The target was an acyl carrier protein from Candidatus Firestonebacteria.

Target sequence (residues cited without a prefix): MMIDDLKTVISQTVDMKGKVIKPEIRFVEDLGADYLDMVEVEMAVEDKFNIEILSDKNIVNIKTVADLIKIIKEKKDIQEALV

Starting antibody Fv (heavy chain H:, light chain L:, each numbered sequentially): VH: DVQLKQSGSSLVQPSQSLSVTCTVSGFSLTSYGVHWVRQSPGKGLEWLGVIWYDGSTAYNAAFISRLSITKDNSKSQVFFKMNSLQARDTAIYYCARDPFESSPIGLMEYWGQGTSVTVSS VL: DIQVTQTPSSLSASLGGKVTITCKTSQDIDELLAWYQHKPGKGPRLLIHYAQFLQPGIPSRFSGSGSGRDYSFSISNLEPEDIATYYCLQFSSRPTFGGGTKLEIK

All structures and binding outcomes were computational predictions rather than measurements.

## Step 1: L:Glu31 and L:Ser92

L:glutamate 31 to isoleucine was combined with L:serine 92 to leucine. L:Glu31, in CDR-L1, lay against Met1 and Ile3 and hydrogen-bonded to the backbone of Met2 and Ile3; L:Ser92, in CDR-L3, grazed Lys73. The prediction was far worse than for the starting design, which remained the working design. No reliable complex emerged. Isoleucine cannot replace a carboxylate's hydrogen bonds, a plausible cause, although the mutations were not separated.

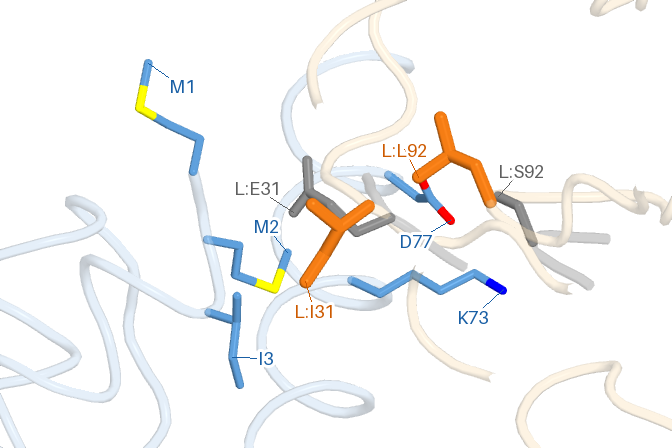
L:Glu31 to isoleucine and L:Ser92 to leucine near Met1, Met2, Ile3 and Lys73, with old side chains gray, new ones orange and target residues blue. Only one of the repeated predictions is pictured each time, with dashes for its possible hydrogen bonds; the text goes by what most predictions agree on, which may be fewer bonds.

## Step 2: H:Ser103 and L:Phe53

H:serine 103 to glutamate was paired with L:phenylalanine 53 to tyrosine. H:Ser103, in CDR-H3, hydrogen-bonded to Asp67, while L:Phe53, in CDR-L2, rested against Ile3, Lys7, Lys22 and Pro23. Predicted binding came out much weaker than for the working design. The binding mode became uncertain, possibly through repulsion between the glutamate and Asp67, but this step alone could not assign the cause.

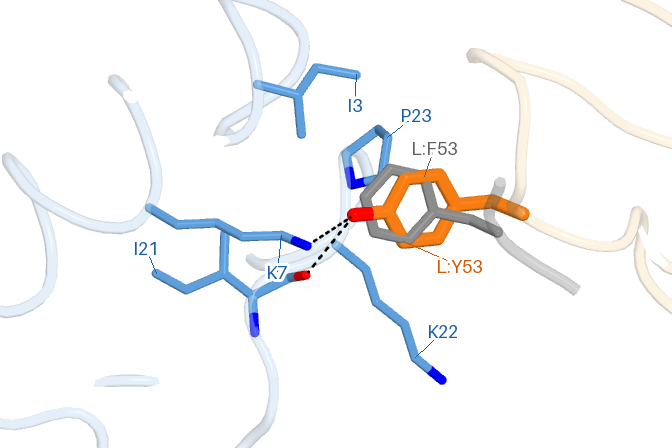
L:Phe53 to tyrosine, with Ile3, Lys7, Lys22 and Pro23.

## Step 3: L:Asp28 and L:Glu31

The mutations were L:aspartate 28 to isoleucine and L:glutamate 31 to lysine. L:Asp28 brushed Lys73, and L:Glu31 held the target's N-terminal backbone. With both in place, modelled engagement was far poorer than with the working design, and no dependable placement was found. Lysine cannot accept hydrogen bonds from backbone amides, and removing acids beside a lysine-rich surface may have added to the cost.

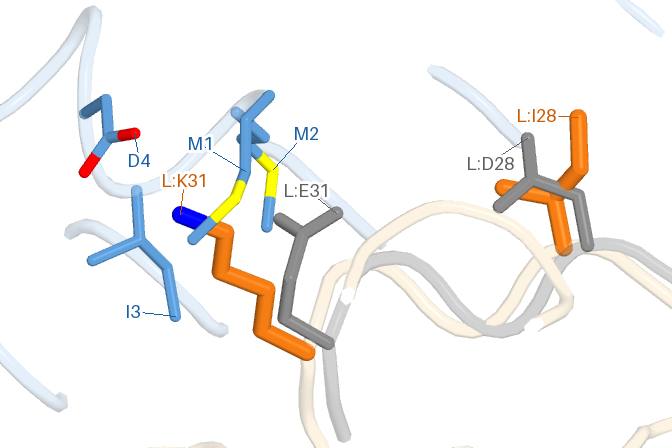
L:Glu31 to lysine and L:Asp28 to isoleucine, overlaid on the earlier pose beside Met1, Met2, Ile3 and Asp4.

## Step 4: L:Phe53

L:phenylalanine 53 to lysine replaced the ring that covered Ile3, Pro23 and neighboring lysines. Against the working design, the variant was predicted to bind much more weakly. Its orientation on the target was unresolved. The mutation probably sacrificed a broad nonpolar contact while bringing positive charge close to Lys7 and Lys22.

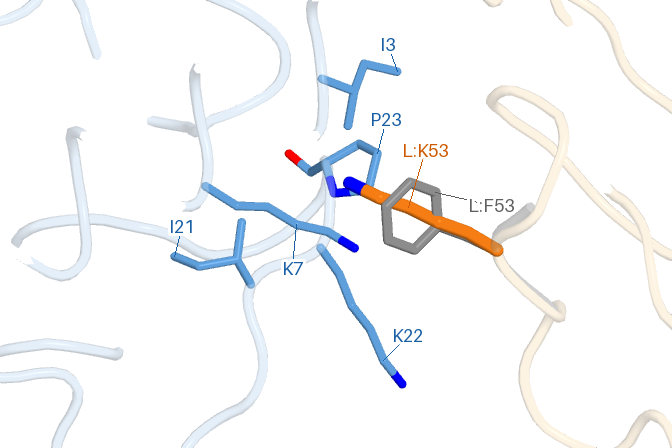
L:Phe53 to lysine, overlaid on the earlier pose with Ile3, Lys7, Lys22 and Pro23.

## Step 5: H:Ile105 and L:Gln52

H:isoleucine 105 to threonine accompanied L:glutamine 52 to tyrosine. Both were peripheral: H:Ile105 skimmed Lys70, and L:Gln52 lightly touched Met1, Ile3, Asp4 and Lys7. The computed comparison favored the variant, which became the working design. H:Thr105 made no persistent target contact, L:Tyr52 only grazed Met1, Ile3 and Asp4, and L:Glu31 lost its hydrogen bond to Ile3. These contacts did not explain the gain, and neither mutation could be credited individually.

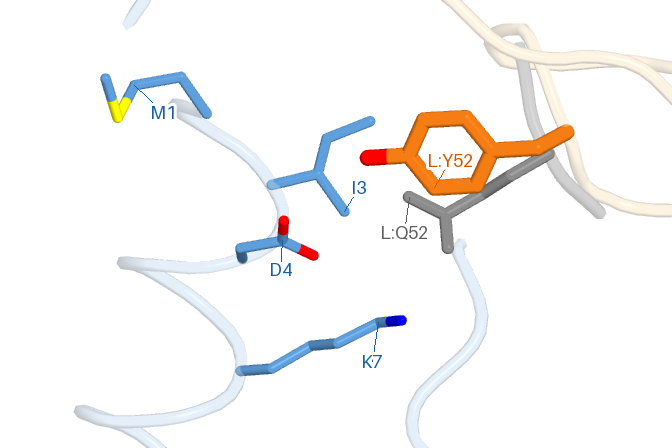
L:Gln52 to tyrosine, with Met1, Ile3, Asp4 and Lys7.

## Step 6: L:Tyr50

L:tyrosine 50 to glutamine altered a CDR-L2 residue seated against Ile3, Pro23 and Ile69. Binding was predicted to fall far below that of the working design. No credible complex was obtained. A smaller, polar amide was presumably a poor substitute for an aromatic ring on this hydrophobic patch.

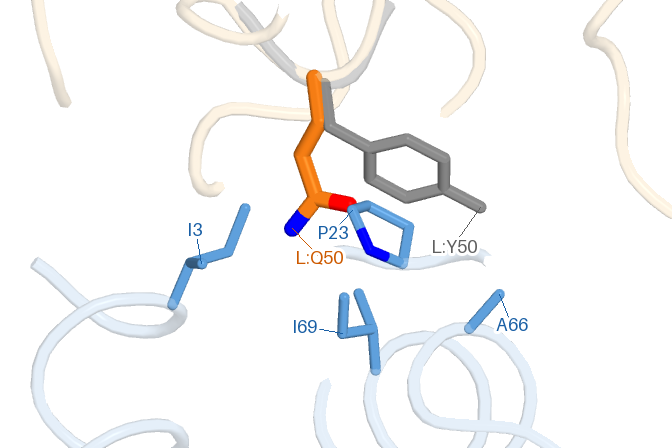
L:Tyr50 to glutamine, overlaid on the earlier pose with Ile3, Pro23, Ala66 and Ile69.

## Step 7: L:Glu31

L:glutamate 31 to asparagine changed the residue that still hydrogen-bonded to the Met2 backbone and leaned on Ile3. The target was engaged far less well in the model than by the working design, with no trustworthy pose. Asparagine can hydrogen-bond but is shorter and neutral. Together with the earlier isoleucine and lysine variants, this suggested a need for glutamate's reach, its charge or both.

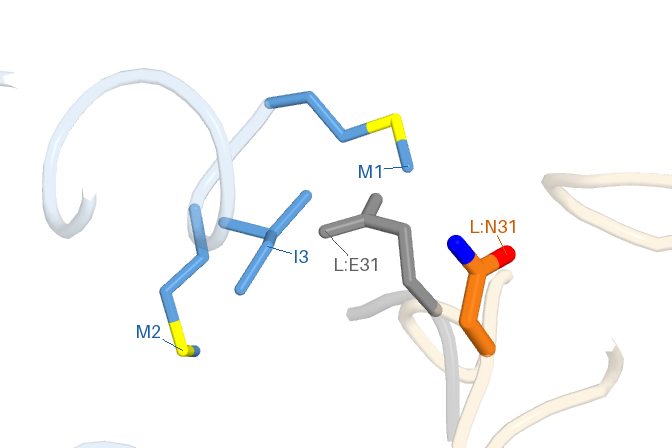
L:Glu31 to asparagine, with Met1, Met2 and Ile3.

## Step 8: L:Tyr52 and L:Phe53

L:tyrosine 52 to methionine was made with L:phenylalanine 53 to glutamate. L:Tyr52 lay loosely beside Met1, Ile3 and Asp4, and L:Phe53 covered Ile3, Lys7, Lys22 and Pro23. The variant was expected to bind much more weakly than the working design, and could not be placed reliably. Although glutamate could complement the lysines, losing the ring over Ile3 and Pro23 may have mattered more; the methionine's share was unknown.

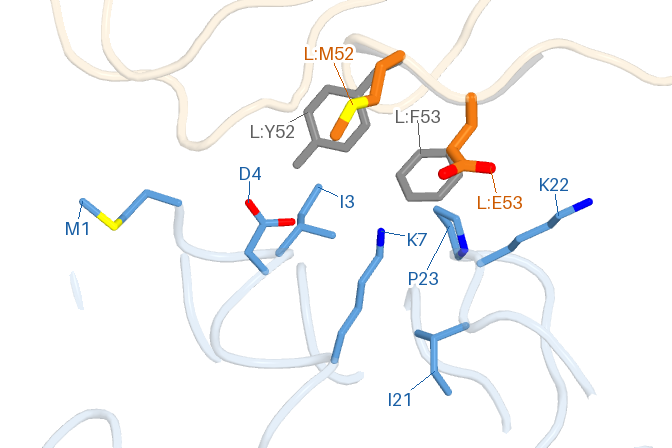
L:Phe53 to glutamate and L:Tyr52 to methionine, overlaid on the earlier pose with Met1, Ile3, Lys7, Lys22 and Pro23.

## Step 9: H:Ser102 and L:Tyr52

H:serine 102 to arginine was combined with L:tyrosine 52 to aspartate. H:Ser102 made glancing contact with Lys63 and Asp67, as L:Tyr52 did with Met1, Ile3 and Asp4. The prediction was far worse than for the working design and gave no well-defined complex. Arginine might have been too bulky or repelled by Lys63, and the aspartate might have been repelled by Asp4.

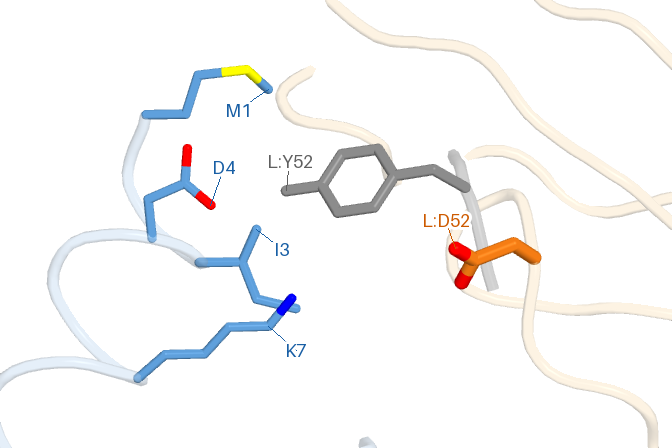
L:Tyr52 to aspartate, with Met1, Ile3, Asp4 and Lys7.

## Step 10: H:Ser103

H:serine 103 to glutamate, now alone, replaced the hydrogen-bond partner of Asp67. Computed binding came out much weaker than for the working design, and the binding mode was again uncertain. A small hydroxyl had given way to a longer acid facing another acid, a likely mismatch that could also have accounted for step 2.

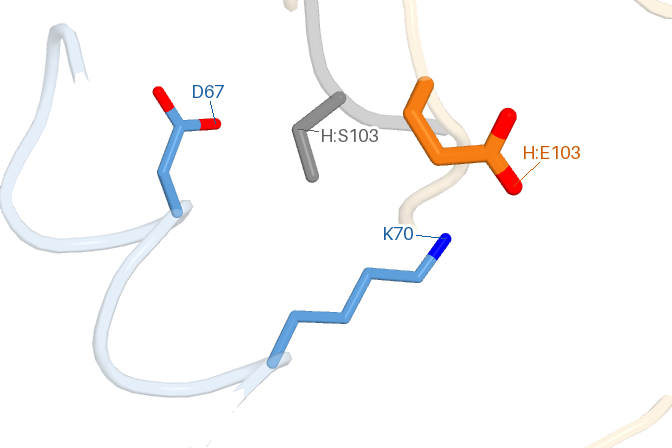
H:Ser103 to glutamate, overlaid on the earlier pose with Asp67 and Lys70.

## Step 11: L:Asp30 and L:Leu32

The mutations were L:aspartate 30 to alanine and L:leucine 32 to arginine. L:Asp30 contacted Met2 and formed salt bridges with Lys73 and Lys76, though it also lay near Asp77; L:Leu32 rested on Lys73. With this pair, predicted engagement was far poorer than with the working design. No convincing pose remained. Removing the salt-bridging acid or adding positive charge beside Lys73 could each have been responsible.

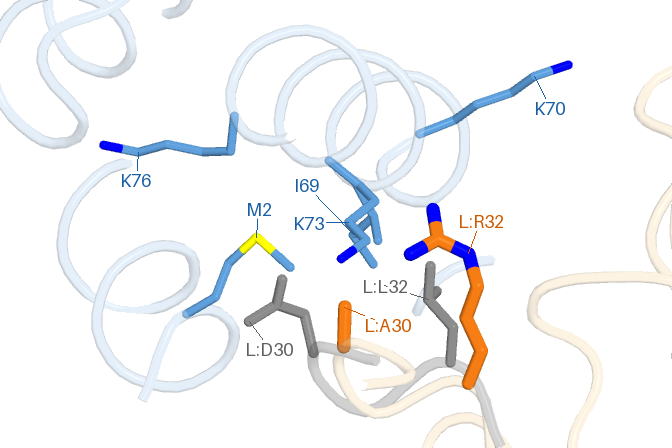
L:Asp30 to alanine and L:Leu32 to arginine, with Met2, Ile69, Lys73 and Lys76.

## Step 12: L:Leu32

L:leucine 32 to isoleucine reshaped the nonpolar side chain lying against Lys73. The variant was predicted to bind more tightly than the working design and replaced it. L:Ile32 reached Ile69 as well as Lys73, L:Ser92 settled against Lys73, and L:Asp30 no longer lay close to Asp77. Branching nearer the backbone apparently fitted this face of the helix better.

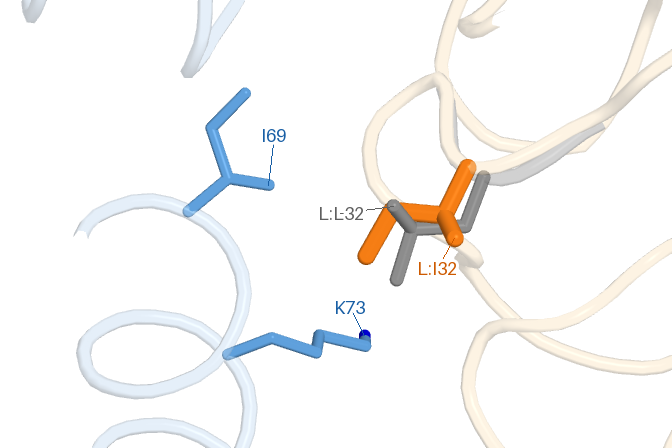
L:Leu32 to isoleucine, with Ile69 and Lys73.

## Step 13: H:Asp98 and H:Pro99

H:aspartate 98 to asparagine was paired with H:proline 99 to lysine in CDR-H3. Neither original residue contacted the target consistently. The computed result was better than for the working design, and both mutations were carried forward. The new residues also lacked stable target contacts, and H:Pro104 lost its backbone hydrogen bond to Lys70. The contacts thus offered no explanation, although altered loop conformation was possible.

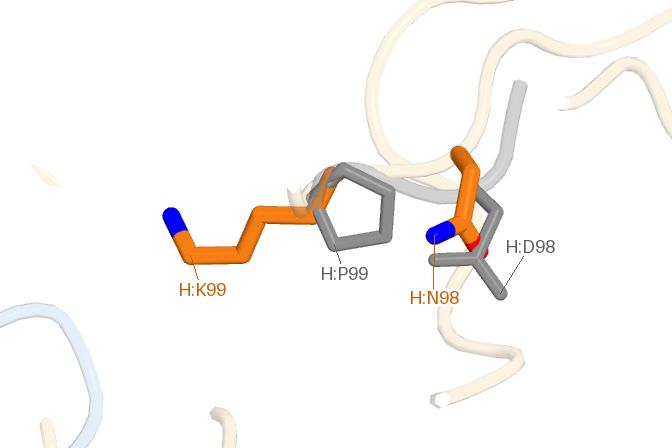
H:Pro99 to lysine and H:Asp98 to asparagine, with no target residue near enough to be drawn.

## Step 14: L:Phe53

L:phenylalanine 53 to tyrosine, this time alone, added a hydroxyl to the ring contacting Ile3, Lys22 and Pro23. Predicted binding came out about equal to that of the working design, which was retained. L:Tyr53 kept the same partners, suggesting that the ring mattered and the hydroxyl added little.

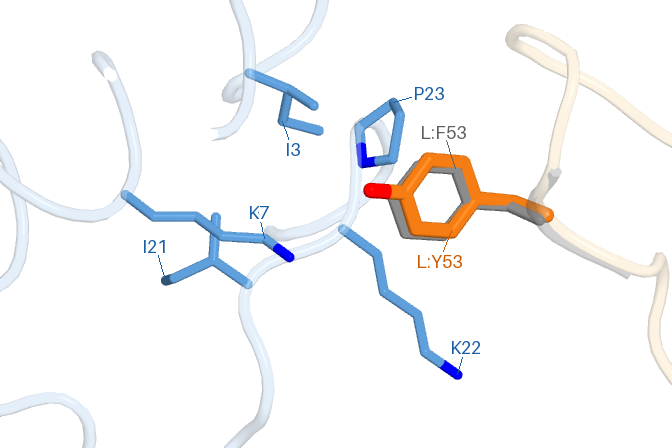
L:Phe53 to tyrosine, with Ile3, Lys7, Lys22 and Pro23.

## Step 15: H:Tyr53

H:tyrosine 53 to phenylalanine removed a hydroxyl from a CDR-H2 residue with no lasting target contact. Modelled engagement was about as good as with the working design, and the mutation was not adopted. H:Phe53 likewise stayed off the interface, which probably explained the indifference. Added contacts of L:Asp30 with Lys76 and L:Phe53 with Lys7 brought no evident benefit.

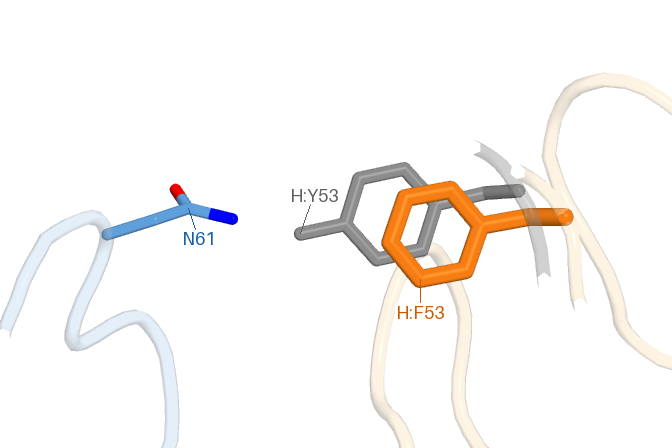
H:Tyr53 to phenylalanine, with Asn61.

## Final design and target preferences

The best design was that of step 13, carrying H:Asn98, H:Lys99, H:Thr105, L:Ile32 and L:Tyr52. It had a confidently modelled interface and was predicted to bind far better than the starting design.

Final sequence: VH: DVQLKQSGSSLVQPSQSLSVTCTVSGFSLTSYGVHWVRQSPGKGLEWLGVIWYDGSTAYNAAFISRLSITKDNSKSQVFFKMNSLQARDTAIYYCARNKFESSPTGLMEYWGQGTSVTVSS VL: DIQVTQTPSSLSASLGGKVTITCKTSQDIDEILAWYQHKPGKGPRLLIHYAYFLQPGIPSRFSGSGSGRDYSFSISNLEPEDIATYYCLQFSSRPTFGGGTKLEIK

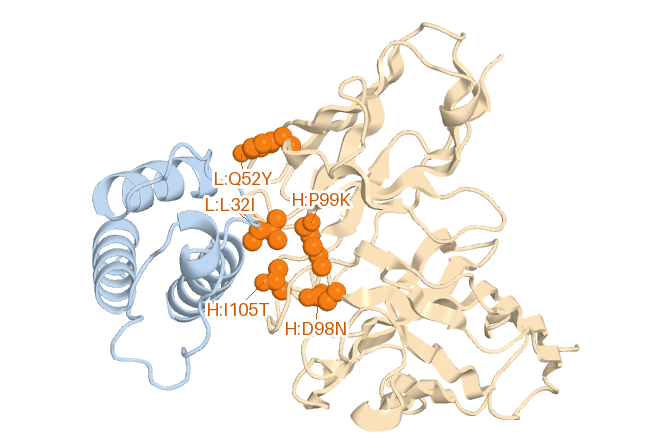
The final complex, with the target pale blue, the binder pale orange and side chains that differ from the start as orange spheres.

The predictions favored aromatic rings at L:Tyr50 and L:Phe53, over the patch formed by Ile3, Pro23 and Ile69, with tyrosine also tolerated at L:53. They favored glutamate at L:31 for the N-terminal backbone, isoleucine at L:32 against Ile69 and Lys73, and a small hydroxyl at H:103 facing Asp67. The salt bridges from L:Asp30 to Lys73 and Lys76 appeared worth preserving, although that residue was never changed alone. H:Phe100, against Glu24 and Ala66, and the framework residue L:His49, hydrogen-bonded to Glu24, also supported the interface but went untested.

The predictions disfavored replacing the L:50 or L:53 rings with flexible polar or charged side chains, shortening and neutralizing L:Glu31, and placing an acid opposite Asp67 or positive charge beside the target's lysines.